# Reading a Strand and a Helix: A Minibinder Against Ribosomal Protein uS5

The most distinctive feature of this site is a phenylalanine carried on a β-strand, with two valines following it in sequence. The strand belongs to the bacterial small ribosomal subunit protein uS5, a component of the ribosome's small subunit. Nearby target helices supply a tyrosine, an arginine and several small residues, so the surface mixes greasy patches with charge.

Target, uS5: MTIKDDFEHFVVDLARVAKVTEGGKTLRIRAAVVIGDRQGNVGFGIGKGYDTAEAVRKAINEAKKNLIKVPIVNGTVPFEIKAKFKSAAVLIKPARPGKGLIAGSVIRSILYLAGYTDVSAKIIGVTKNSLVNALAGIRALEKLAKTYENKLKLKEQLAVKKKNDSNTSN

Starting binder, 71 residues: GITPDDVYEAMIAMFREMAKKDPEIAELLKKNEGVKTAREFIERNKDFFKKRGEDFLLKVFAEMVEKAERQ

Computed backbone of the complex, before any changes:
């Protein structure tokens, strides 16, 4: 029994790309996808195929190899985070319960797939390129997860020190 | 360049995966079996997704369709 088979996906970009072979050039489809299980796991992947279904299937499999686990605290992010990728920049902020996902374009899809219920996000960059904006969003979530883990470690270190100091004062 | 048919295939594949867990999406797909383009699917069903707060799912595909049609 695997819960990993419950991943949903969102296609963020399609392109035709040339593949050079011995007989000349052939065209393939390149698909970029974001996947998520709505339980804090999200991934991004790119796949190529001779048709759209093949490219998407390959992109999903690639995304599963690069999952990130994001913190979901009361349906939202624990703090504000900002990240850039090329000309895209994304700001992600906590929102109060009941506000929903206030985000444009592909960022809202990423937050949905991750399992957030109440998040405000803004695309700050000038680009309309959904692929680049999606990568900025993924990078923001990676940064969020790393920062959250570091904050937990520091908080635990300070709690242990405070307890030890209290014991020695008596 | 990608064609509008490429976009339609990707969009339908996504909704088929959603339909596995969402009976309303499954019924929507069944009602739209005769629809052959992404543009028509989007136009016919934008109110359904808007009512559910899910019109963002269609927006990226609408942009892809527009790009494909300009090429």
């Amino acid at each position: 029994m695997t819960i990993k088979d419950d991943f949903e996906h969102f296609v963020v970009d399609l392109a035709r790309v040339a593949k050079v072979t011995e007989g000349g050039k052939t065209l393939r489809i390149r698909a970029a996808v974001v996947i998520g299980d709505r339980q804090g796991n999200v991934g991004f992947g790119i796949g190529k195929g001779y048709d759209t279904a093949e490219a998407v299937r390959k992109a999903i499999n690639e995304a599963k190899k690069n999952l990130i686990k994001v913190p979901i605290v009361n349906g939202t992010v624990p703090f504000e985070i900002k990240a850039k990728f090329k000309s895209a920049a994304v700001l992600i902020k906590p929102a109060r319960p009941g506000k929903g996902l206030i985000a444009g374009s592909v960022i809202r899809s990423i937050l949905y797939l991750a399992g957030y219920t109440d998040v405000s996000a803004k695309i700050i960059g000038v680009t309309k390129n959904s692929l680049v904006n999606a990568l900025a969003g993924i990078r923001a979530l990676e940064k969020l997860a790393k920062t959250y883990e570091n904050k937990l470690k520091l908080k635990e270190q300070l709690a242990v020190k405070k307890k030890n100091d209290s014991n020695t004062s008596n | 360049g990608i064609t509008p048919d490429d976009v339609y295939e990707a969009m339908i594949a996504m909704f088929r995966e959603m339909a596995k867990k969402d009976p309303e999406i499954a019924e929507l797909l069944k009602k739209n079996e005769g629809v052959k383009t992404a543009r028509e699917f989007i136009e016919r069903n934008k109110d359904f997704f808007k009512k559910r707060g899910e019109d963002f799912l269609l927006k990226v595909f609408a942009e892809m369709v527009e790009k494909a049609e300009r090429q």

The phenylalanine is target Phe10, followed by Val11 and Val12; the tyrosine is target Tyr112, close to Arg108 and Ser109. The binder meets them mainly with its first and fourth helices, while its N-terminal loop reaches Leu14, Ala15 and Arg16. Structures and binding outcomes alike are a prediction model's presumably reasonable guesses, not laboratory measurements.

Each round alters the incumbent, the best design so far, and a mutation is kept only if the result is predicted to be better.

## 1. Phe61Tyr

The Phe61Tyr variant's predicted binding to the target parallels the incumbent's, so the starting design stays. Residue 61 is on the binder's helix 4, where Phe61 lies against target Val11. Tyr61 keeps that contact, adds Phe10, and its side chain hydrogen-bonds to the backbone of Val11. Elsewhere, binder Met64 loses its contacts with Val12 and Asp13, which may offset the gain.

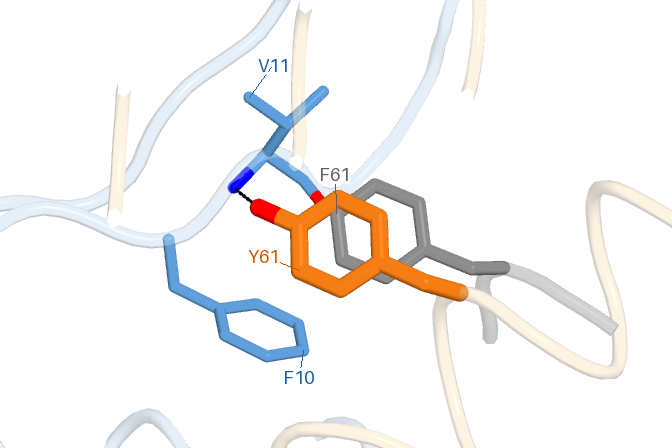
Binder Phe61Tyr beside target Phe10 and Val11, with the old side chain in gray, the new one in orange and the target's residues in blue. Throughout, dashed lines are the polar contacts of just the one model drawn; the text follows the consensus of the predictions, so the two can differ.

## 2. Glu54Asp

Our model suggests that Glu54Asp does not affect recognition of the target, and the incumbent is unchanged. At the start of helix 4, Glu54 only grazes target Tyr112, and the shorter Asp54 makes no steady contact at all. Binder Lys21 gains a salt bridge with target Asp6. The likely reason for the small effect is that Glu54 contributes little that could be lost.

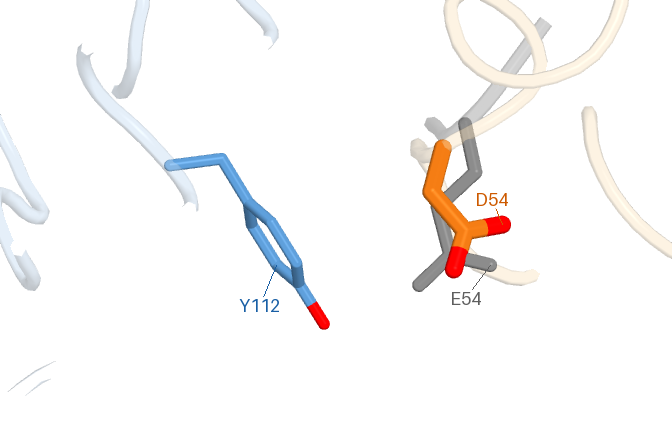
Binder Glu54Asp near target Tyr112.

## 3. Glu17Gly/Phe56Ile

The Glu17Gly/Phe56Ile variant's grip on the target is predicted to be looser than before, so the incumbent holds. Glu17, on helix 1, rests against target His9; Phe56, on helix 4, covers Arg108, Ser109 and Tyr112. The model cannot place either replacement with confidence, so their new contacts are unknown. Losing an aromatic ring beside Tyr112 is a plausible cost, but the two mutations came together and the blame cannot be divided.

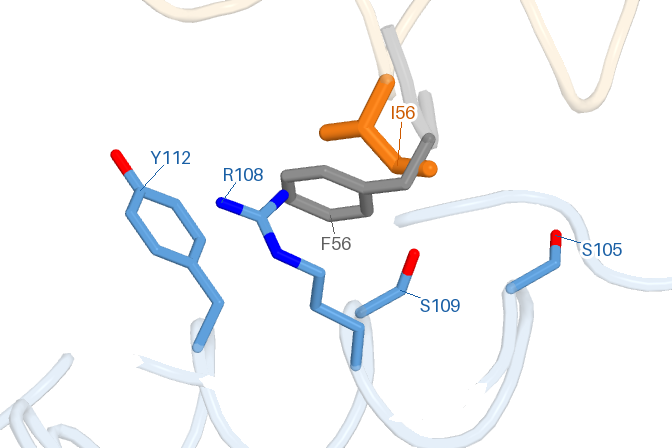
Binder Phe56Ile near target Ser105, Arg108, Ser109 and Tyr112.

## 4. Glu54Leu

The Glu54Leu variant's predicted binding to the target outperforms the incumbent's by a wide margin, and it becomes the new incumbent. Where Glu54 only brushed Tyr112, Leu54 settles firmly against it. A greasy side chain probably suits the tyrosine's ring better than a charged one does. The gain comes even though binder Gly53 loses its backbone hydrogen bond to target Arg108; Lys21 again pairs with target Asp6.

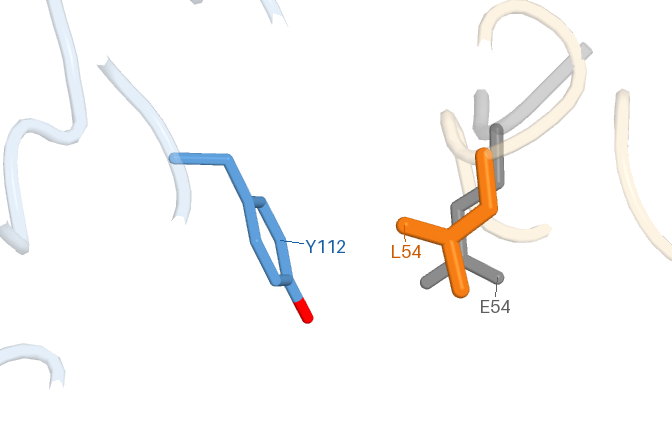
Binder Glu54Leu beside target Tyr112.

## 5. Ile2Tyr/Met64Gln

Our model suggests that Ile2Tyr/Met64Gln greatly hinders recognition of the target, and the incumbent stays. Ile2, in the N-terminal loop, nestles against Leu14, Ala15 and Arg16. Met64, on helix 4, covers Val11, Val12, Asp13 and Leu14. Neither new side chain has a reliable predicted position. Polar Gln64 may be a poor match for the valines and leucine, but Tyr2 could equally be at fault.

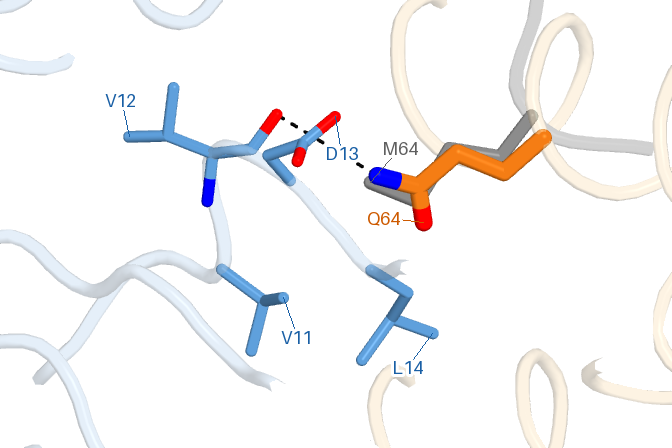
Binder Met64Gln near target Val11, Val12, Asp13 and Leu14.

## 6. Met14Asn

The Met14Asn variant's grip on the target is predicted to be no tighter or looser than before, so the incumbent remains. On helix 1, Met14 touches His9 and Phe10. Asn14 gives up His9 and keeps Phe10, while its side chain forms a hydrogen bond with the backbone of Val11. The polar contact may roughly repay the lost hydrophobic one.

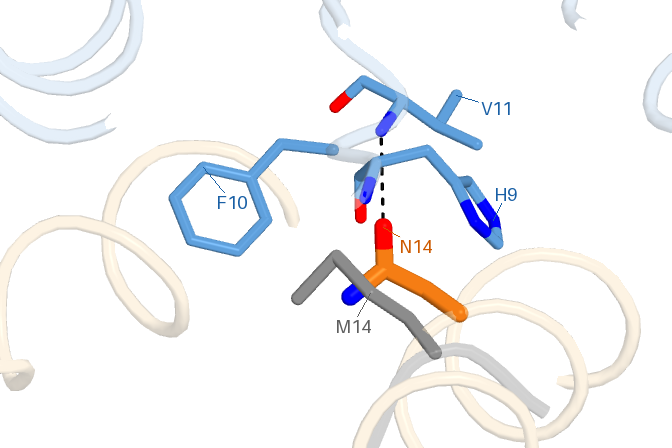
Binder Met14Asn near target His9, Phe10 and Val11.

## 7. Leu57Phe

The Leu57Phe variant's predicted binding to the target underperforms the incumbent's, and the mutation is dropped. Leu57, on helix 4, sits against Phe10. Phe57 keeps that contact and reaches Ser109 and Tyr112 too, while neighboring Val60 gains Phe10 and Val106. Only Phe56's contact with Phe10 disappears. On contacts alone this looks like an improvement, so they do not explain the result.

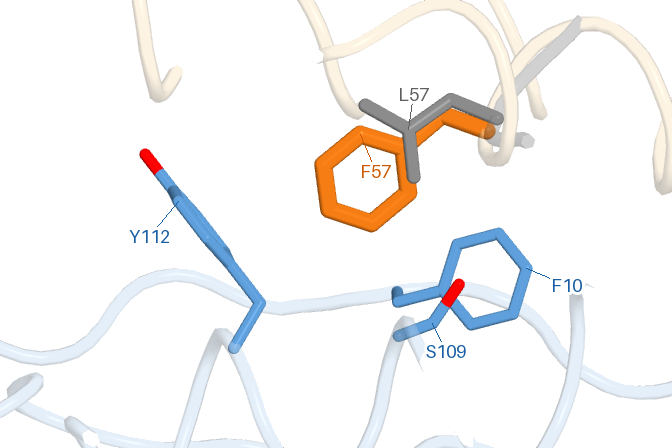
Binder Leu57Phe near target Phe10, Ser109 and Tyr112.

## 8. Glu17Ser

Our model suggests that Glu17Ser enhances recognition of the target, and the variant becomes the incumbent. Glu17 lay against His9; the smaller Ser17 instead makes a side-chain hydrogen bond to the His9 backbone. That bond may account for part of the gain. Around it on helix 1, Ala10 now meets Val11, Met18 meets Glu8 and Lys21 meets Asp6, while Phe56 loses Phe10.

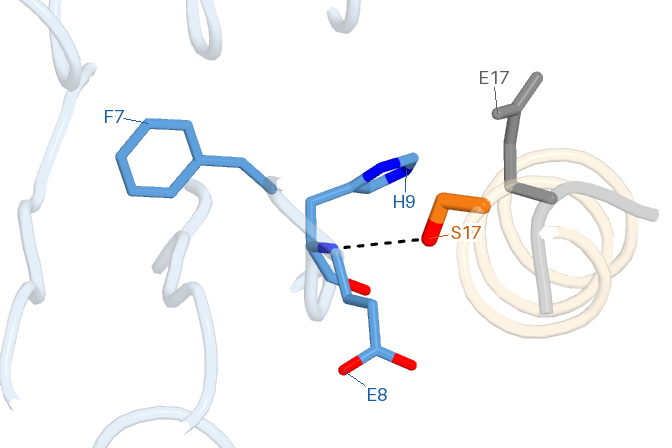
Binder Glu17Ser near target Phe7, Glu8 and His9.

## 9. Ile2Gly/Phe56Asp/Phe61His

The Ile2Gly/Phe56Asp/Phe61His variant's grip on the target is predicted to be much looser than before, so the incumbent stands. Ile2 had covered Leu14, Ala15, Arg16 and Ile29; Gly2 merely skims Arg16. Asp56 keeps Ser105 and Arg108 but loses Ser109 and Tyr112. His61 trades its packing on Val11 for a side-chain hydrogen bond to that residue's backbone. The broad loss of hydrophobic contact is a reasonable explanation, though no single mutation can be held responsible.

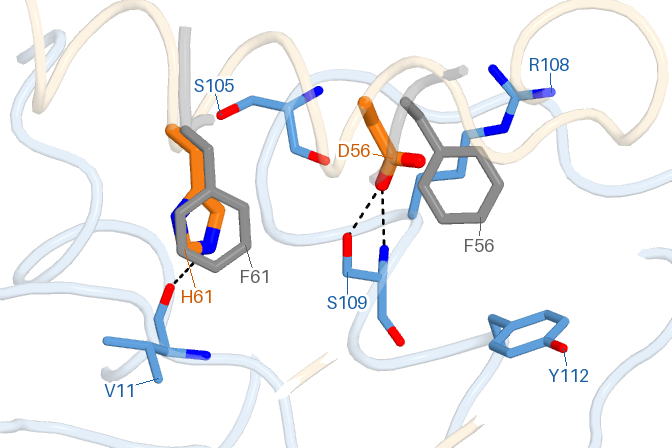
Binder Phe56Asp and Phe61His near target Val11, Ser105, Arg108, Ser109 and Tyr112.

## 10. Phe61Tyr

The Phe61Tyr variant's predicted binding to the target parallels the incumbent's, as it did in the original background, and nothing is carried forward. Tyr61 again adds Phe10 and a side-chain hydrogen bond to the Val11 backbone. Met18 gains Tyr112, but Met64 lets go of Val11. As before, local gains may be balanced by a loss at Met64.

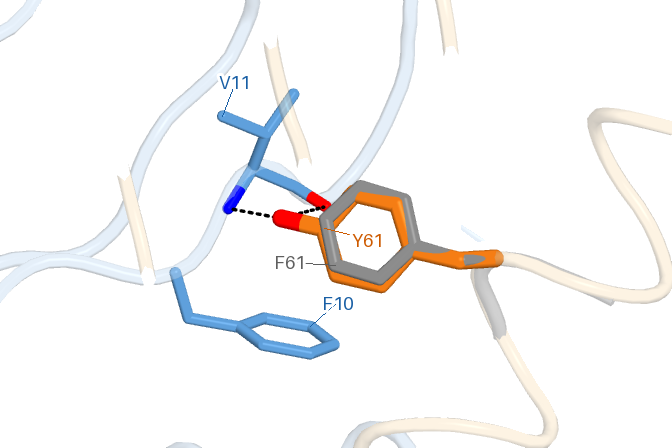
Binder Phe61Tyr beside target Phe10 and Val11.

## 11. Glu9Val/Leu57Phe/Phe61Tyr

Our model suggests that Glu9Val/Leu57Phe/Phe61Tyr enhances recognition of the target, and all three mutations enter the incumbent. On helix 1, Val9 still rests on Thr52 but forfeits Glu9's side-chain hydrogen bond to the Ala53 backbone. On helix 4, Phe57 engages Phe10, Ser109 and Tyr112 where Leu57 had only light contact, and Tyr61 adds Phe10 and the bond to Val11's backbone. More aromatic surface around Phe10 and Tyr112 may help, but Leu57Phe looked unfavorable alone in an earlier background. The benefit therefore belongs to the combination.

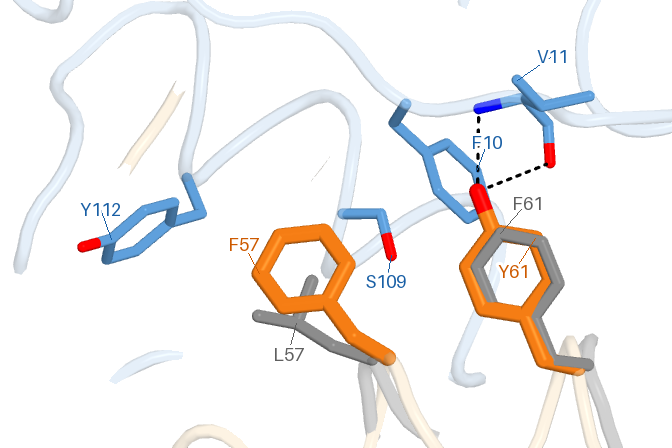
Binder Leu57Phe and Phe61Tyr near target Phe10, Val11, Ser109 and Tyr112.

## 12. Val7Ile/Tyr61Arg/Met64Leu

The Val7Ile/Tyr61Arg/Met64Leu variant's grip on the target is predicted to be looser than before, and the incumbent is retained. Ile7, on helix 1, touches Leu14 as lightly as Val7 did. Arg61 keeps Val11, including the hydrogen bond to its backbone, but loses Phe10. Leu64 has only faint contact with Val12 and Asp13, which Met64 had held well. Reduced hydrophobic contact at 61 and 64 fits the decline, without showing which matters more.

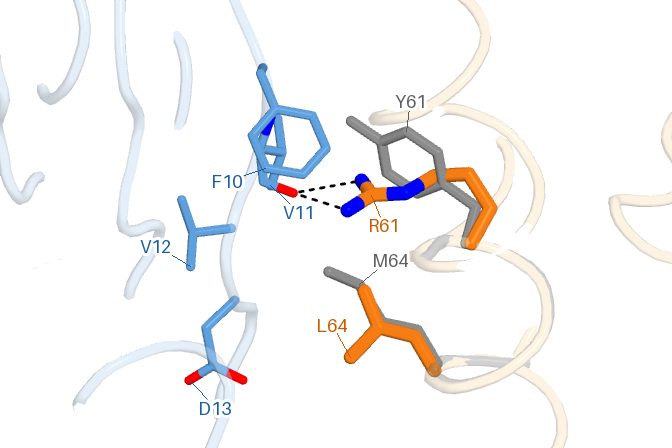
Binder Tyr61Arg and Met64Leu near target Phe10, Val11, Val12 and Asp13.

## 13. Ala13Leu/Met14Asn

The Ala13Leu/Met14Asn variant's predicted binding to the target outperforms the incumbent's, and both mutations are carried forward. Ala13, on helix 1, hardly met His9; Leu13 packs against Ala53 and Val56 on a target helix. Asn14, meanwhile, has weaker contact with His9 and Phe10 than Met14 had. The new hydrophobic contact at 13 is the likelier source of the gain, since Met14Asn alone was neutral earlier, but Ala13Leu is not tested by itself.

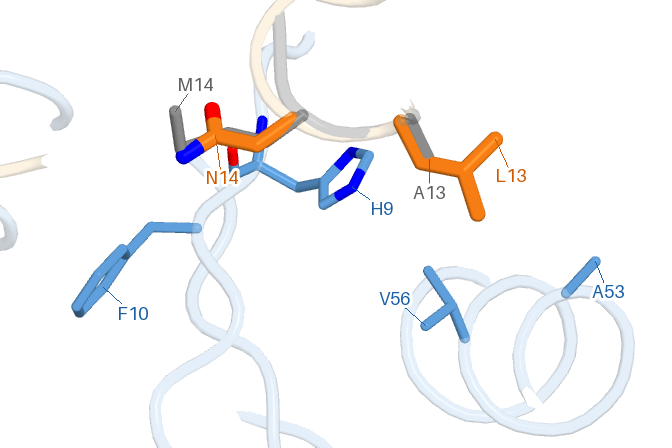
Binder Ala13Leu and Met14Asn near target His9, Phe10, Ala53 and Val56.

## 14. Val60Gln

Our model suggests that Val60Gln does not affect recognition of the target, so the incumbent is unchanged. Val60, on helix 4, touches Phe10 and Ser105, and Gln60 touches both as well. Nearby, Phe56 loses Ser105, while Met64 exchanges Val12 for Leu14. Glutamine's carbon chain can probably stand in for valine here.

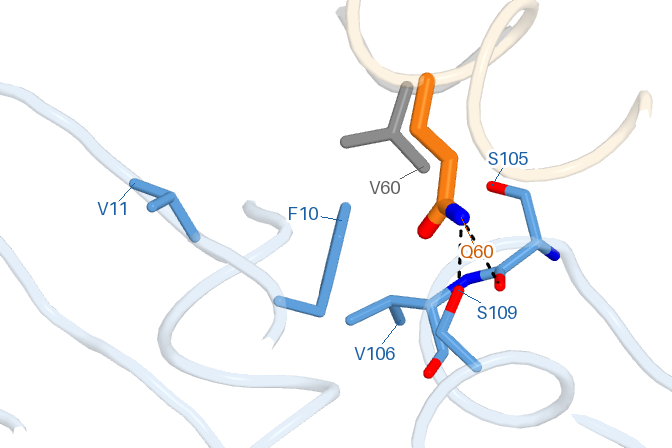
Binder Val60Gln near target Phe10, Val11, Ser105, Val106 and Ser109.

## 15. Val7Ile/Ala10Asp/Phe56Tyr

The Val7Ile/Ala10Asp/Phe56Tyr variant's grip on the target is predicted to be far looser than before, and the incumbent stays. Val7 had slight contact with Leu14, Ala10 sat on Val11, and Phe56 covered Ser105, Arg108, Ser109 and Tyr112. None of the three replacements is placed reliably. A charged Asp10 facing Val11 is a plausible problem, but the mutations cannot be separated.

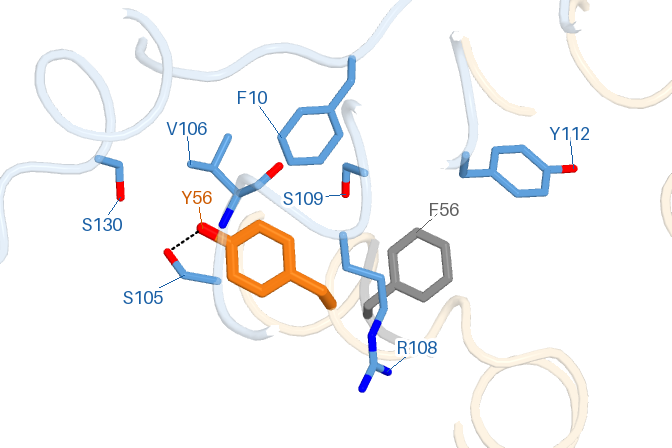
Binder Phe56Tyr near target Ser105, Arg108, Ser109 and Tyr112.

## 16. Tyr61Ile

The Tyr61Ile variant's predicted binding to the target parallels the incumbent's, and Tyr61 is kept. Ile61 still covers Phe10 but loses Val11 and the hydrogen bond to its backbone. Asn14 now supplies a side-chain hydrogen bond to that same backbone and touches Phe10, which may compensate. Leu13 also gains a backbone hydrogen bond to His9.

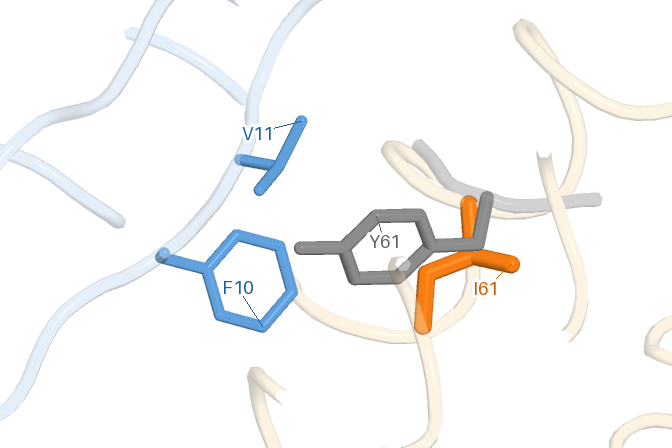
Binder Tyr61Ile beside target Phe10 and Val11.

## 17. Gly1Trp/Met18Arg/Val60Leu

Our model suggests that Gly1Trp/Met18Arg/Val60Leu hinders recognition of the target, and the incumbent stays. Trp1 preserves the backbone hydrogen bond to Arg16. Arg18 adds a salt bridge with Glu8 and a side-chain hydrogen bond to the His9 backbone, and Leu60 adds Val106. The one recorded loss is Met64's contact with Asp13. These contacts do not account for the decline.

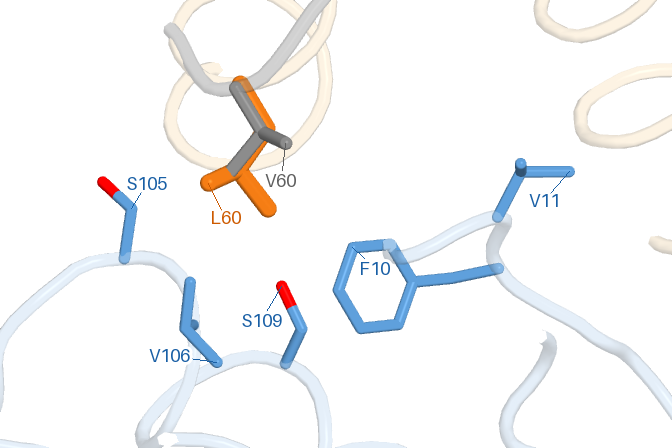
Binder Val60Leu near target Phe10, Val11, Ser105, Val106 and Ser109.

## The final design

The overall best is the design from round 13, which carries Glu9Val, Ala13Leu, Met14Asn, Glu17Ser, Glu54Leu, Leu57Phe and Phe61Tyr. It is predicted to bind far better than the starting design.

Final binder: GITPDDVYVAMILNFRSMAKKDPEIAELLKKNEGVKTAREFIERNKDFFKKRGLDFFLKVYAEMVEKAERQ

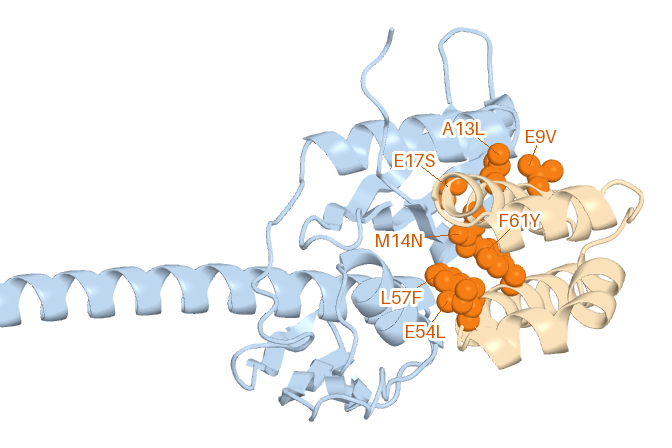
The whole final complex, with the target in pale blue, the binder in pale orange and the side chains that differ from the start as orange spheres.

## What this target wants from a binder

The predictions favor a hydrophobic helix 4 against target Phe10 and Tyr112. The clearest lesson is at 54, where leucine greatly improves on glutamate and aspartate gains nothing. Phe56 is best left alone: isoleucine, aspartate and tyrosine all appear in losing variants, though never by themselves. Phe57 depends on context, unfavorable alone but part of a winning trio. Position 61 tolerates phenylalanine, tyrosine or isoleucine, and position 60 accepts valine or glutamine.

Helix 1 needs a finer mix. Serine at 17 is favored for bonding to the His9 backbone. Leucine at 13 is promising against Ala53 and Val56, and valine at 9 against Thr52, though both arrived with other mutations. Asparagine at 14 is acceptable, and a small, uncharged residue at 10 seems prudent beside Val11.

At the edges, Ile2 and Met64 are worth keeping for the hydrophobic surface around Leu14 and Val12, since every variant that replaced either one lost ground, always in company. Binder Asp6 and Lys21 complement the charges of target Arg16 and Asp6. Above all, the predictions caution against putting polar or charged groups on the greasy patches, and against trusting a longer list of contacts: rounds 7 and 17 gained contacts and still fell behind.